Tuning a nanobody against a DUF2087 protein

The target is a DUF2087 domain-containing protein from Actinomycetes, possibly just one domain of it. The site combines short helical stretches with neighbouring loops and offers charged, polar and hydrophobic side chains. Every structure and outcome here is computed, and none rests on a binding measurement.

Target sequence: MSSRSSPPTVGRRLRLPEYADEATRALFRAFVRDGRLVTLPAKSVRRVQLLDHVAQLFEPGLRYTEPVVTRILSAVYDDHATLRRALVDHGFLSRHHGVYWRSGGTVDV

Starting nanobody: EVQLVESGGGLVQPGGSLRLSCAASDYTSSIDMMGWYRQAPGKGREFVAAIYDGDYINYADSVKGRFTISRDNSKNTVYLQMNSLRAEDTAVYYCAAELDDDDDPRYWGQGTQVTVSS

Predicted complex (target, then binder):
């Protein structure tokens, strides 16, 4: 009997947390459809709050090459380059010589 | 055009404290975000901390618990209280702001040097 496993980040979509407060539910209603971002918010605070949810796709303590970052982000937004740049600009990812890692955002679940 | 003027940089020993200030002027719409970035020699610019509309605050992991960002009542001046400074905090610190429009999303100050050295 062969076993089946899926890596946690492959094909992963944005998910509204169970027991999310009303602010989080409103944010997802406005900007997330079928687990994907429809657009990045123009208002900076809404954008950074959404980016924190996107950052949860990346495990703290792991290092990612850019192709892997691209694959993860393409699952949740068509313009992955803009999303990657925003994650760096707002302090969720850091990069050095093509390697990315979590450097901010909510760390628990 | 928005002008951002930083102050408060200097030389300090490890374990010491500094407080940076940044004042914004000549903005044509409300400020959505003010924050701090830093650039060490030979490295890219990195995010430090920001305060957003509604007093939402975000810190880089490397500074959590040591740095505190705050803002005055007029919301045009932001402060960065830096405690327990380390050699790796040595950098030019830049103030940044984003306005409530999409034409030019981010403005920068000239930077202030922070040096942590024995």
């Amino acid at each position: 009997m062969s076993s089946r496993s899926s890596p946690p980040t492959v094909g992963r979509r944005l998910r509204l947390p169970e027991y999310a407060d009303e602010a989080t539910r409103a944010l997802f209603r406005a900007f997330v459809r079928d687990g994907r971002l429809v657009t990045l918010p123009a208002k900076s605070v809404r954008r950074v709050q959404l980016l924190d949810h996107v950052a949860q796709l990346f495990e703290p303590g792991l290092r990612y090459t850019e192709p892997v970052v691209t694959r993860i982000l393409s699952a949740v937004y068509d313009d992955h380059a803009t999303l990657r740049r925003a994650l760096v600009d707002h302090g969720f990812l850091s990069r050095h010589h093509g390697v990315y890692w979590r450097s901010g955002g909510t760390v628990d679940v | 055009e928005v002008q951002l003027v930083e102050s408060g940089g200097g030389l300090v020993q490890p374990g010491g404290s500094l407080r940076l200030s940044c004042a914004a002027s000549d903005y044509t719409s409300s400020i959505d975000m003010m924050g701090w970035y830093r650039q060490a020699p030979g490295k890219g610019r990195e995010f430090v901390a920001a305060i957003y509309d509604g007093d939402y605050i975000n810190y880089a992991d490397s500074v959590k618990g040591r740095f505190t960002i705050s803002r005055d009542n007029s919301k045009n001046t932001v402060y960065l209280q830096m405690n327990s400074l380390r050699a790796e905090d040595t950098a030019v610190y830049y103030c940044a702001a984003e306005l409530d429009d999409d034409d030019d999303p981010r403005y920068w100050g000239q930077g202030t040097q922070v040096t942590v050295s024995s």

Residues are numbered sequentially along each chain, without an antibody numbering scheme. The site covers the target's Ala42 to Gln49, Val88 to Phe92 and Ser103 to Gly105. Each candidate is made from, and compared with, the working design, meaning the best so far.

The first candidate has tyrosine in place of Asp32 and phenylalanine in place of Met33, both in the binder's CDR1 loop, and serine in place of Asp53 in CDR2. Predicted recognition of the target is far poorer. Asp32 had formed a salt bridge with the target's Lys43 and a hydrogen bond to its Ser44 backbone, while the other two only grazed the surface. No reliable pose emerges, and no single swap can be blamed.

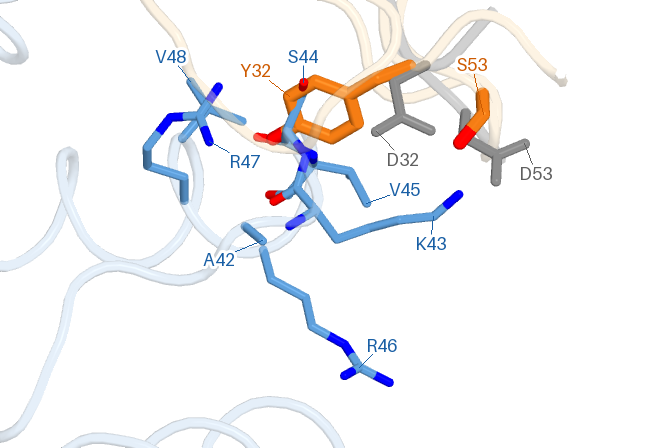
Tyr32 and Ser53 overlaid on the earlier pose near the target's Lys43 to Val45, with old side chains gray, new ones orange and target residues blue. The close-ups each come from a single predicted structure, whose polar contacts are dashed; only those that persist from model to model count as bonds in the text.

Asparagine in place of Asp102, in CDR3, likely makes the binder neither tighter nor looser. Both residues merely brush the target's Ala42, so the charge seems to matter little. Asp102 stays.

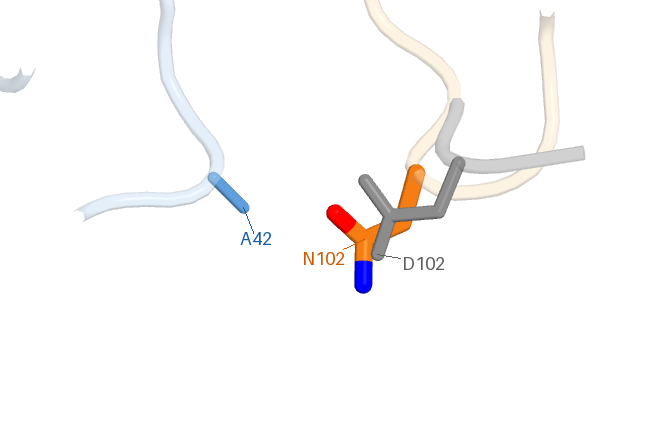
Asparagine in place of Asp102, beside the target's Ala42.

If glutamate goes in place of Tyr56 in CDR2, binding is expected to weaken sharply. The ring had rested on the target's Val45, Val48 and Gln49, and the variant has no dependable pose. A carboxylate, which prefers water, is probably a poor cover for two valines.

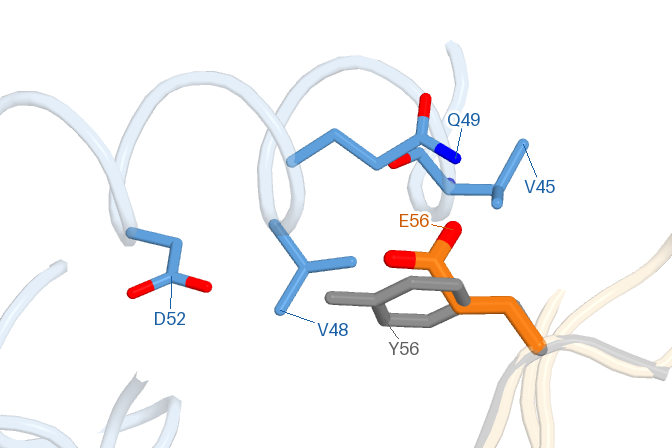
Glutamate in place of Tyr56, overlaid on the earlier pose near the target's Val45, Val48 and Gln49.

With serine in place of Asp53, plus aspartate in place of Glu98 and glutamate in place of Pro105 in CDR3, modelled recognition is much poorer. Glu98 had a salt bridge with the target's Arg47 and a hydrogen bond to its Ser44. Aspartate, one carbon shorter, holds neither. Contacts at the other two positions are unchanged, and a new hydrogen bond from the binder's Lys64 to the target's Gly105 backbone does not compensate.

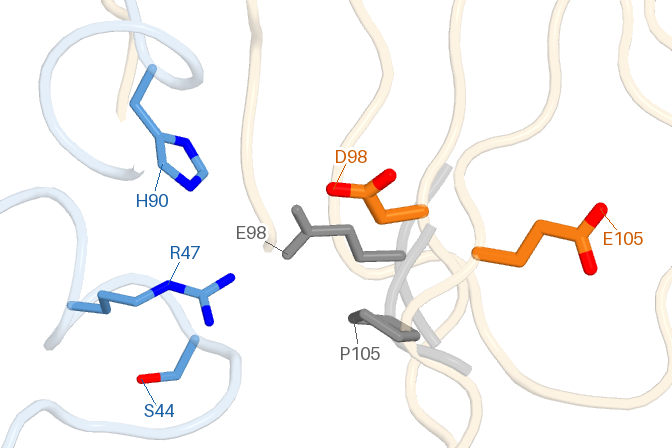
Asp98 and Glu105, with the target's Ser44, Arg47 and His90.

Arginine in place of Tyr52, in CDR2, likely makes a far looser binder. Tyr52 nestles against the target's Ser44, Val45, Val48 and His90, and hydrogen-bonds to that histidine. With arginine no convincing pose is found, perhaps because a flexible, charged chain cannot reproduce the ring's fit.

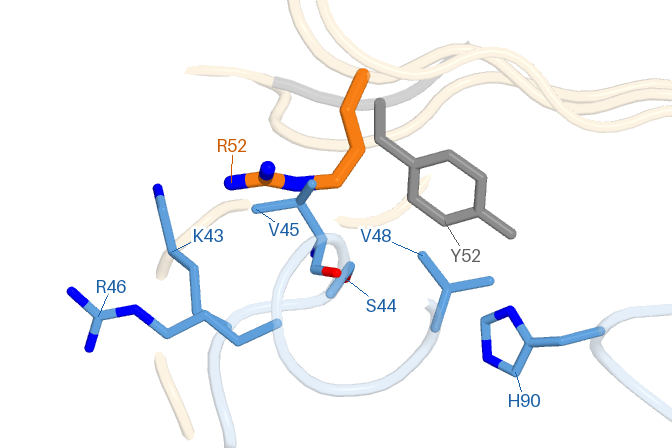
Arginine in place of Tyr52, overlaid on the earlier pose near the target's Ser44, Val45, Val48 and His90.

If tyrosine goes in place of Arg106 in CDR3, binding is predicted to improve. Arginine hardly reached the target's Asp89 and His90, despite a charge complementary to the aspartate. Tyrosine lies against Asp89, suggesting that close packing counts for more here. The target's Ser44 gains a hydrogen bond from the binder's Asp32 and loses one from Glu98. This becomes the working design.

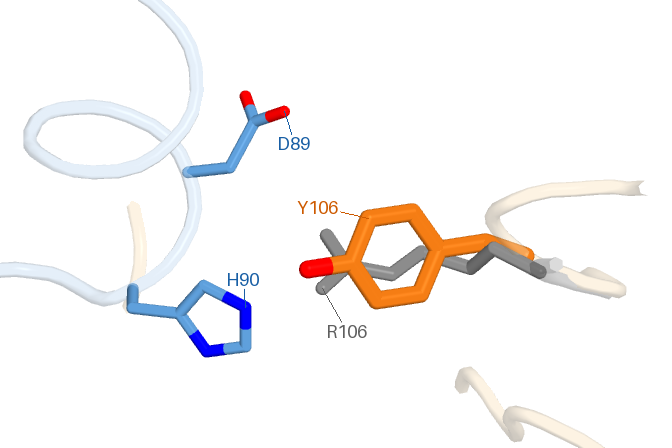
Tyrosine in place of Arg106, beside the target's Asp89 and His90.

In the variant with only tyrosine in place of Asp32, computed recognition is far poorer. The ring leans on the target's Lys43 and Ser44, but the salt bridge and hydrogen bonds there vanish. The pose shifts, drawing the binder's Tyr52 off Ser44 and Val45, and new hydrogen bonds elsewhere do not make up for it. The charged, polar anchor appears important.

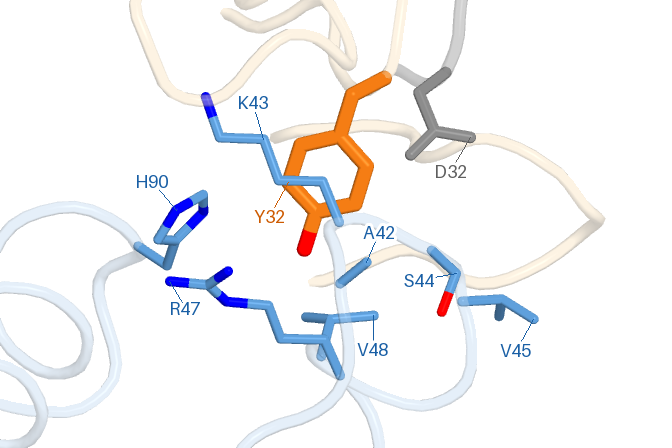
Tyrosine in place of Asp32, near the target's Lys43, Ser44 and Val45.

Histidine in place of Tyr52, threonine in place of Asp53 and arginine in place of Tyr106 together likely make a much looser binder. They replace both tyrosine rings and an aspartate that, in this working design, pairs with the target's Lys43. No trustworthy pose remains to separate their effects.

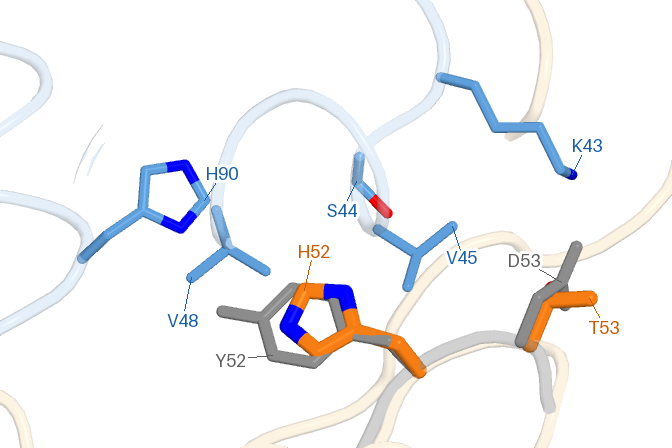
His52 and Thr53 overlaid on the earlier pose near the target's Lys43, Val48 and His90.

If the binder takes aspartate in place of Tyr52, serine in place of Glu98 and asparagine in place of Tyr106, binding is expected to fall steeply. Small polar residues replace two packing rings and the partner of the target's Arg47. The binder finds no settled position, and any of these losses could contribute.

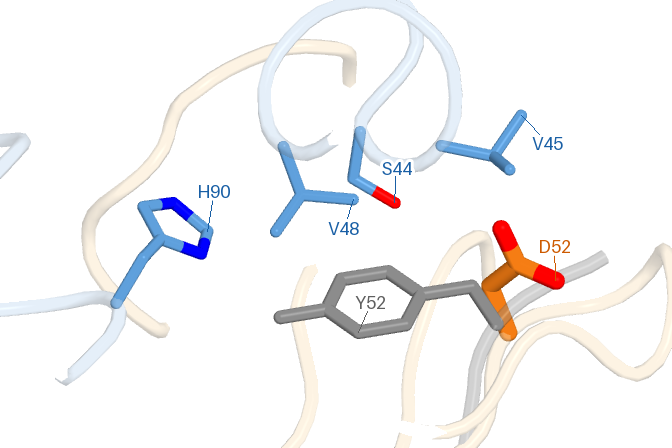
Aspartate in place of Tyr52, overlaid on the earlier pose near the target's Val45, Val48 and His90.

With leucine in place of Tyr52, asparagine in place of Tyr56 and serine in place of Tyr106, predicted recognition is far poorer. Rings that covered the target's Val45, Val48 and Asp89 disappear together, and the pose is unresolved. Leucine stays hydrophobic but cannot hydrogen-bond to the target's His90.

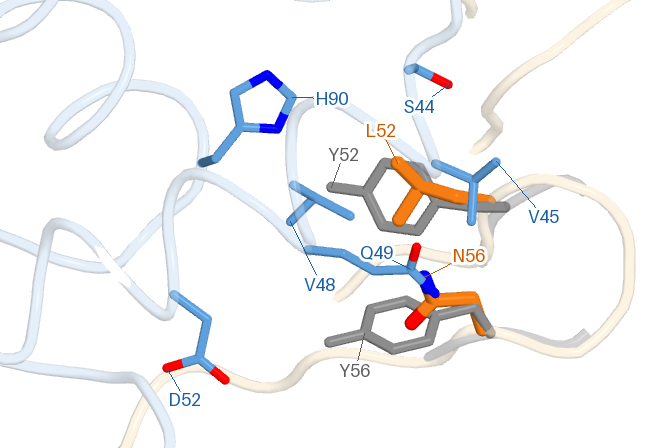
Leu52 and Asn56 overlaid on the earlier pose near the target's Val45, Val48, Gln49 and His90.

Glutamate in place of Asp100, asparagine in place of Asp103 and methionine in place of Tyr106, all in CDR3, likely make a tighter binder. Asp100 had paired with the target's Lys43 at the start but only skims it in the working design. The longer glutamate forms that salt bridge. Methionine keeps the packing on the target's Asp89, Asn103 makes no steady contact, and the binder's Glu98 regains a hydrogen bond to the target's Ser44 as Asp32 loses one. The extra reach is a plausible, though unisolated, cause. All three swaps carry forward.

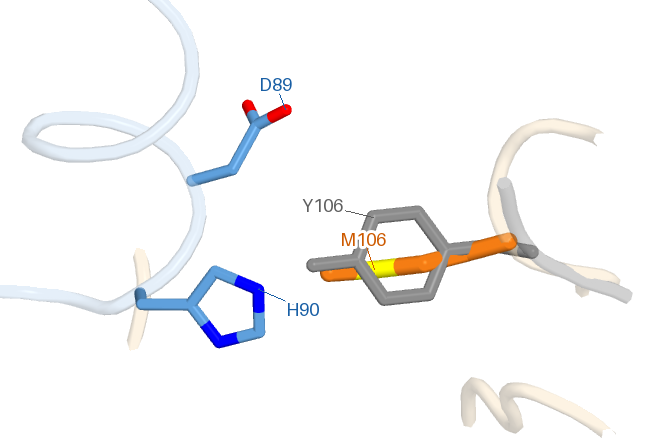
Methionine in place of Tyr106, beside the target's Asp89 and His90.

If serine goes in place of Asp53, aspartate in place of Glu98 and arginine in place of Met106, binding is predicted to weaken greatly. Position 53 still just brushes the target's Val45, but Asp98 again misses its Arg47 and Ser44, and arginine gives up the packing on its Asp89. Both losses echo earlier candidates.

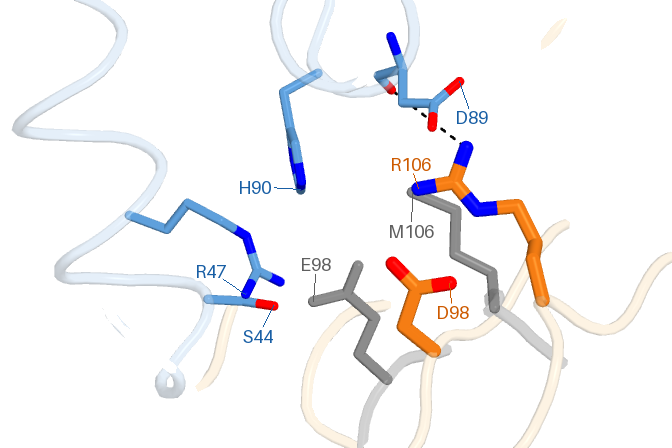
Asp98 and Arg106, with the target's Ser44, Arg47, Asp89 and His90.

In the variant with phenylalanine in place of Met33, leucine in place of Asn58 in CDR2 and tyrosine in place of Met106, modelled recognition is better. Phenylalanine presses on the target's Ser44 and His90, which methionine scarcely met. Leucine trades a hydrogen bond to the His90 backbone for contact with the target's Val48 and Phe92, a natural hydrophobic match. Tyr106 keeps the packing on the target's Asp89 and hydrogen-bonds to both Asp89 and His90, although Glu98 loses its bond to Ser44. The three swaps enter the working design and share the credit.

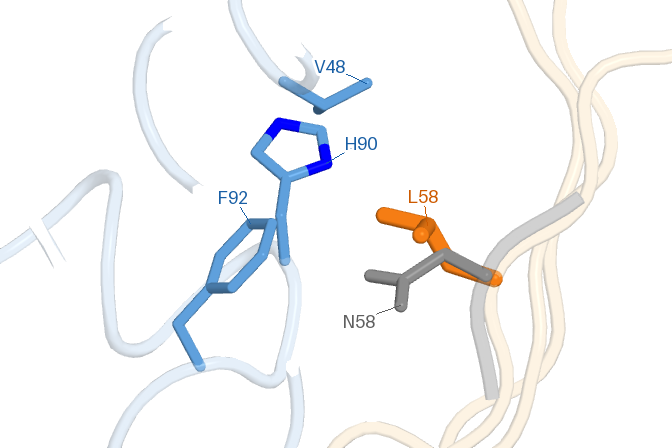
Leucine in place of Asn58, beside the target's Val48, His90 and Phe92.

Tyrosine in place of Phe33, leucine in place of Tyr52 and glutamate in place of Asn103 likely make a far looser binder. Two residues packed against the target's His90 change at once, and no credible pose results. Earlier candidates cast suspicion on losing Tyr52, but the added hydroxyl at 33 could also interfere.

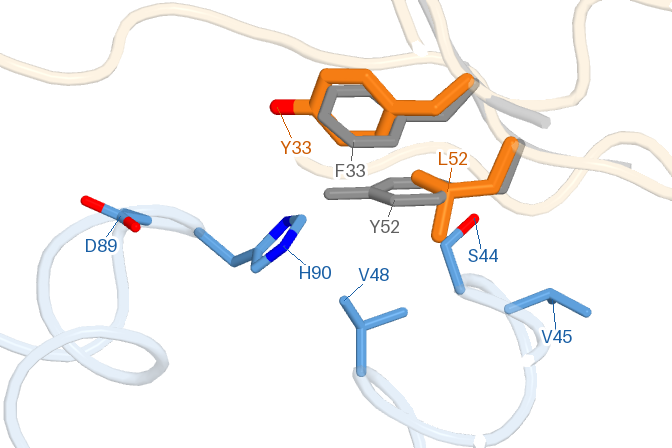
Tyr33 and Leu52 overlaid on the earlier pose near the target's Ser44, Val48 and His90.

If methionine returns in place of Phe33, asparagine in place of Leu58 and aspartate in place of Asn103, binding is expected to weaken. Position 33 only grazes the target's Ser44, and position 58 recovers its hydrogen bond but leaves the target's Val48 and Phe92. The binder's Tyr106 also loses its bond to the target's Asp89. Since 103 makes no steady contact either way, the result points to Phe33, Leu58 or both.

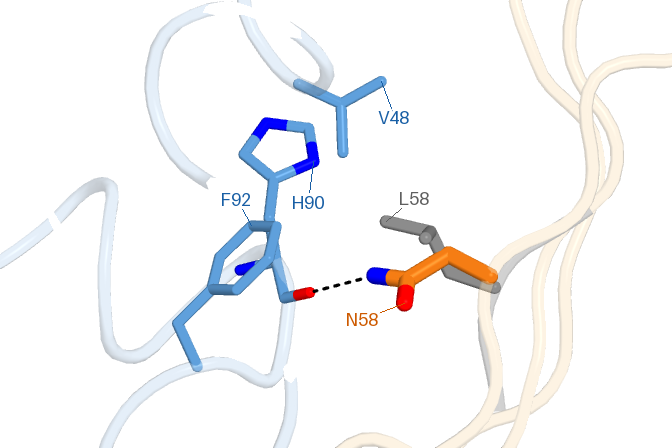
Asparagine in place of Leu58, beside the target's Val48, His90 and Phe92.

With tryptophan in place of Asp32, predicted recognition is poorer. The large ring spreads across the target's Lys43, Ser44, Val48 and His90 but forfeits aspartate's salt bridge and hydrogen bonds. The binder's Glu98 picks up Lys43 as Asp53 loses it, and Tyr52 leaves Ser44 and Val45. Added packing seemingly cannot repay the polar losses.

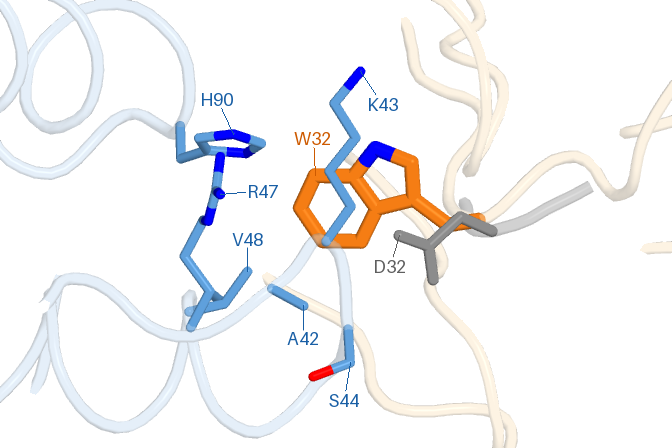
Tryptophan in place of Asp32, near the target's Lys43, Ser44, Val48 and His90.

Tryptophan in place of Tyr52 likely makes a much looser binder. No firm pose survives, so aromatic character alone seems insufficient. Tyrosine's size and its hydrogen bond to the target's His90 may both matter.

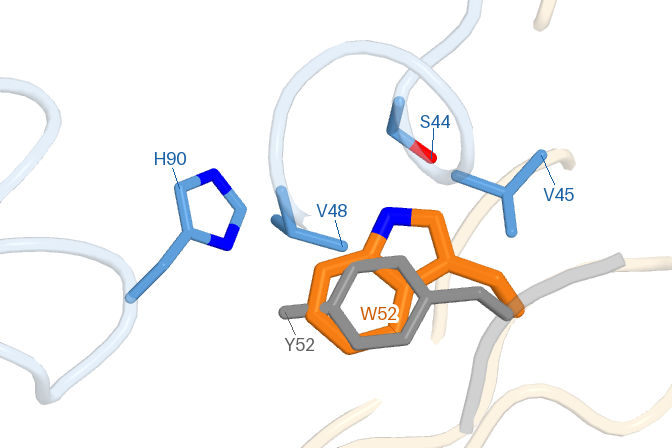
Tryptophan in place of Tyr52, overlaid on the earlier pose near the target's Ser44, Val45, Val48 and His90.

If asparagine goes in place of Asp32, valine in place of Leu58 and glycine in place of Asn103, binding is predicted to weaken. Neutral Asn32 stays on the target's Ser44 but loses the Lys43 salt bridge, and the shorter valine no longer reaches the target's Val48 and Phe92. Position 103 remains out of steady contact, so either of the first two could be responsible.

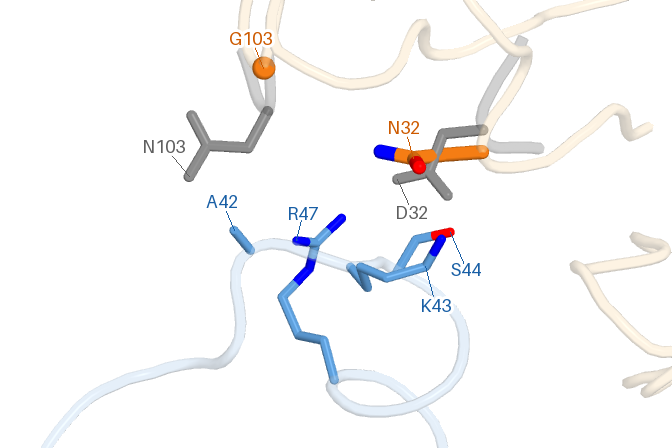
Asn32 and Gly103, with the target's Ala42, Lys43, Ser44 and Arg47.

The best design overall is the working design carrying Phe33, Leu58, Glu100, Asn103 and Tyr106. It is predicted to bind far better than the start, with a confidently modelled interface.

Final sequence: EVQLVESGGGLVQPGGSLRLSCAASDYTSSIDFMGWYRQAPGKGREFVAAIYDGDYILYADSVKGRFTISRDNSKNTVYLQMNSLRAEDTAVYYCAAELEDDNDPYYWGQGTQVTVSS

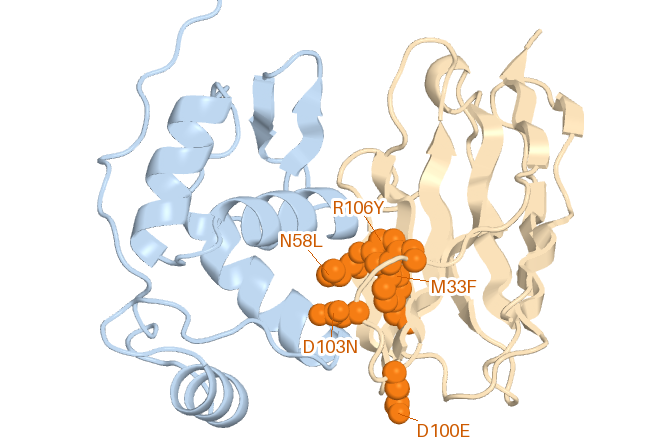
The whole final complex, with the target pale blue, the binder pale orange and side chains that differ from the start as orange spheres.

The predictions favor a binder that meets this target's positive charges with acids of the right length: Asp32, Asp53 and Glu100 around the target's Lys43, and Glu98 reaching its Arg47. They favor the binder's Tyr52 and Tyr56 over the target's Val45 and Val48, Phe33 against its Ser44 and His90, and Leu58 against its Val48 and Phe92. Position 106 needs a side chain that packs on the target's Asp89, preferably tyrosine, though methionine also fits. The binder's framework residues Tyr37, Phe47 and Asp61 add contacts but are never varied, while positions 102 and 103 look tolerant. The predictions argue against replacing Tyr52, putting an acid at 56 or a bulky ring at 32, shortening Glu98 or Leu58, and returning to arginine at 106.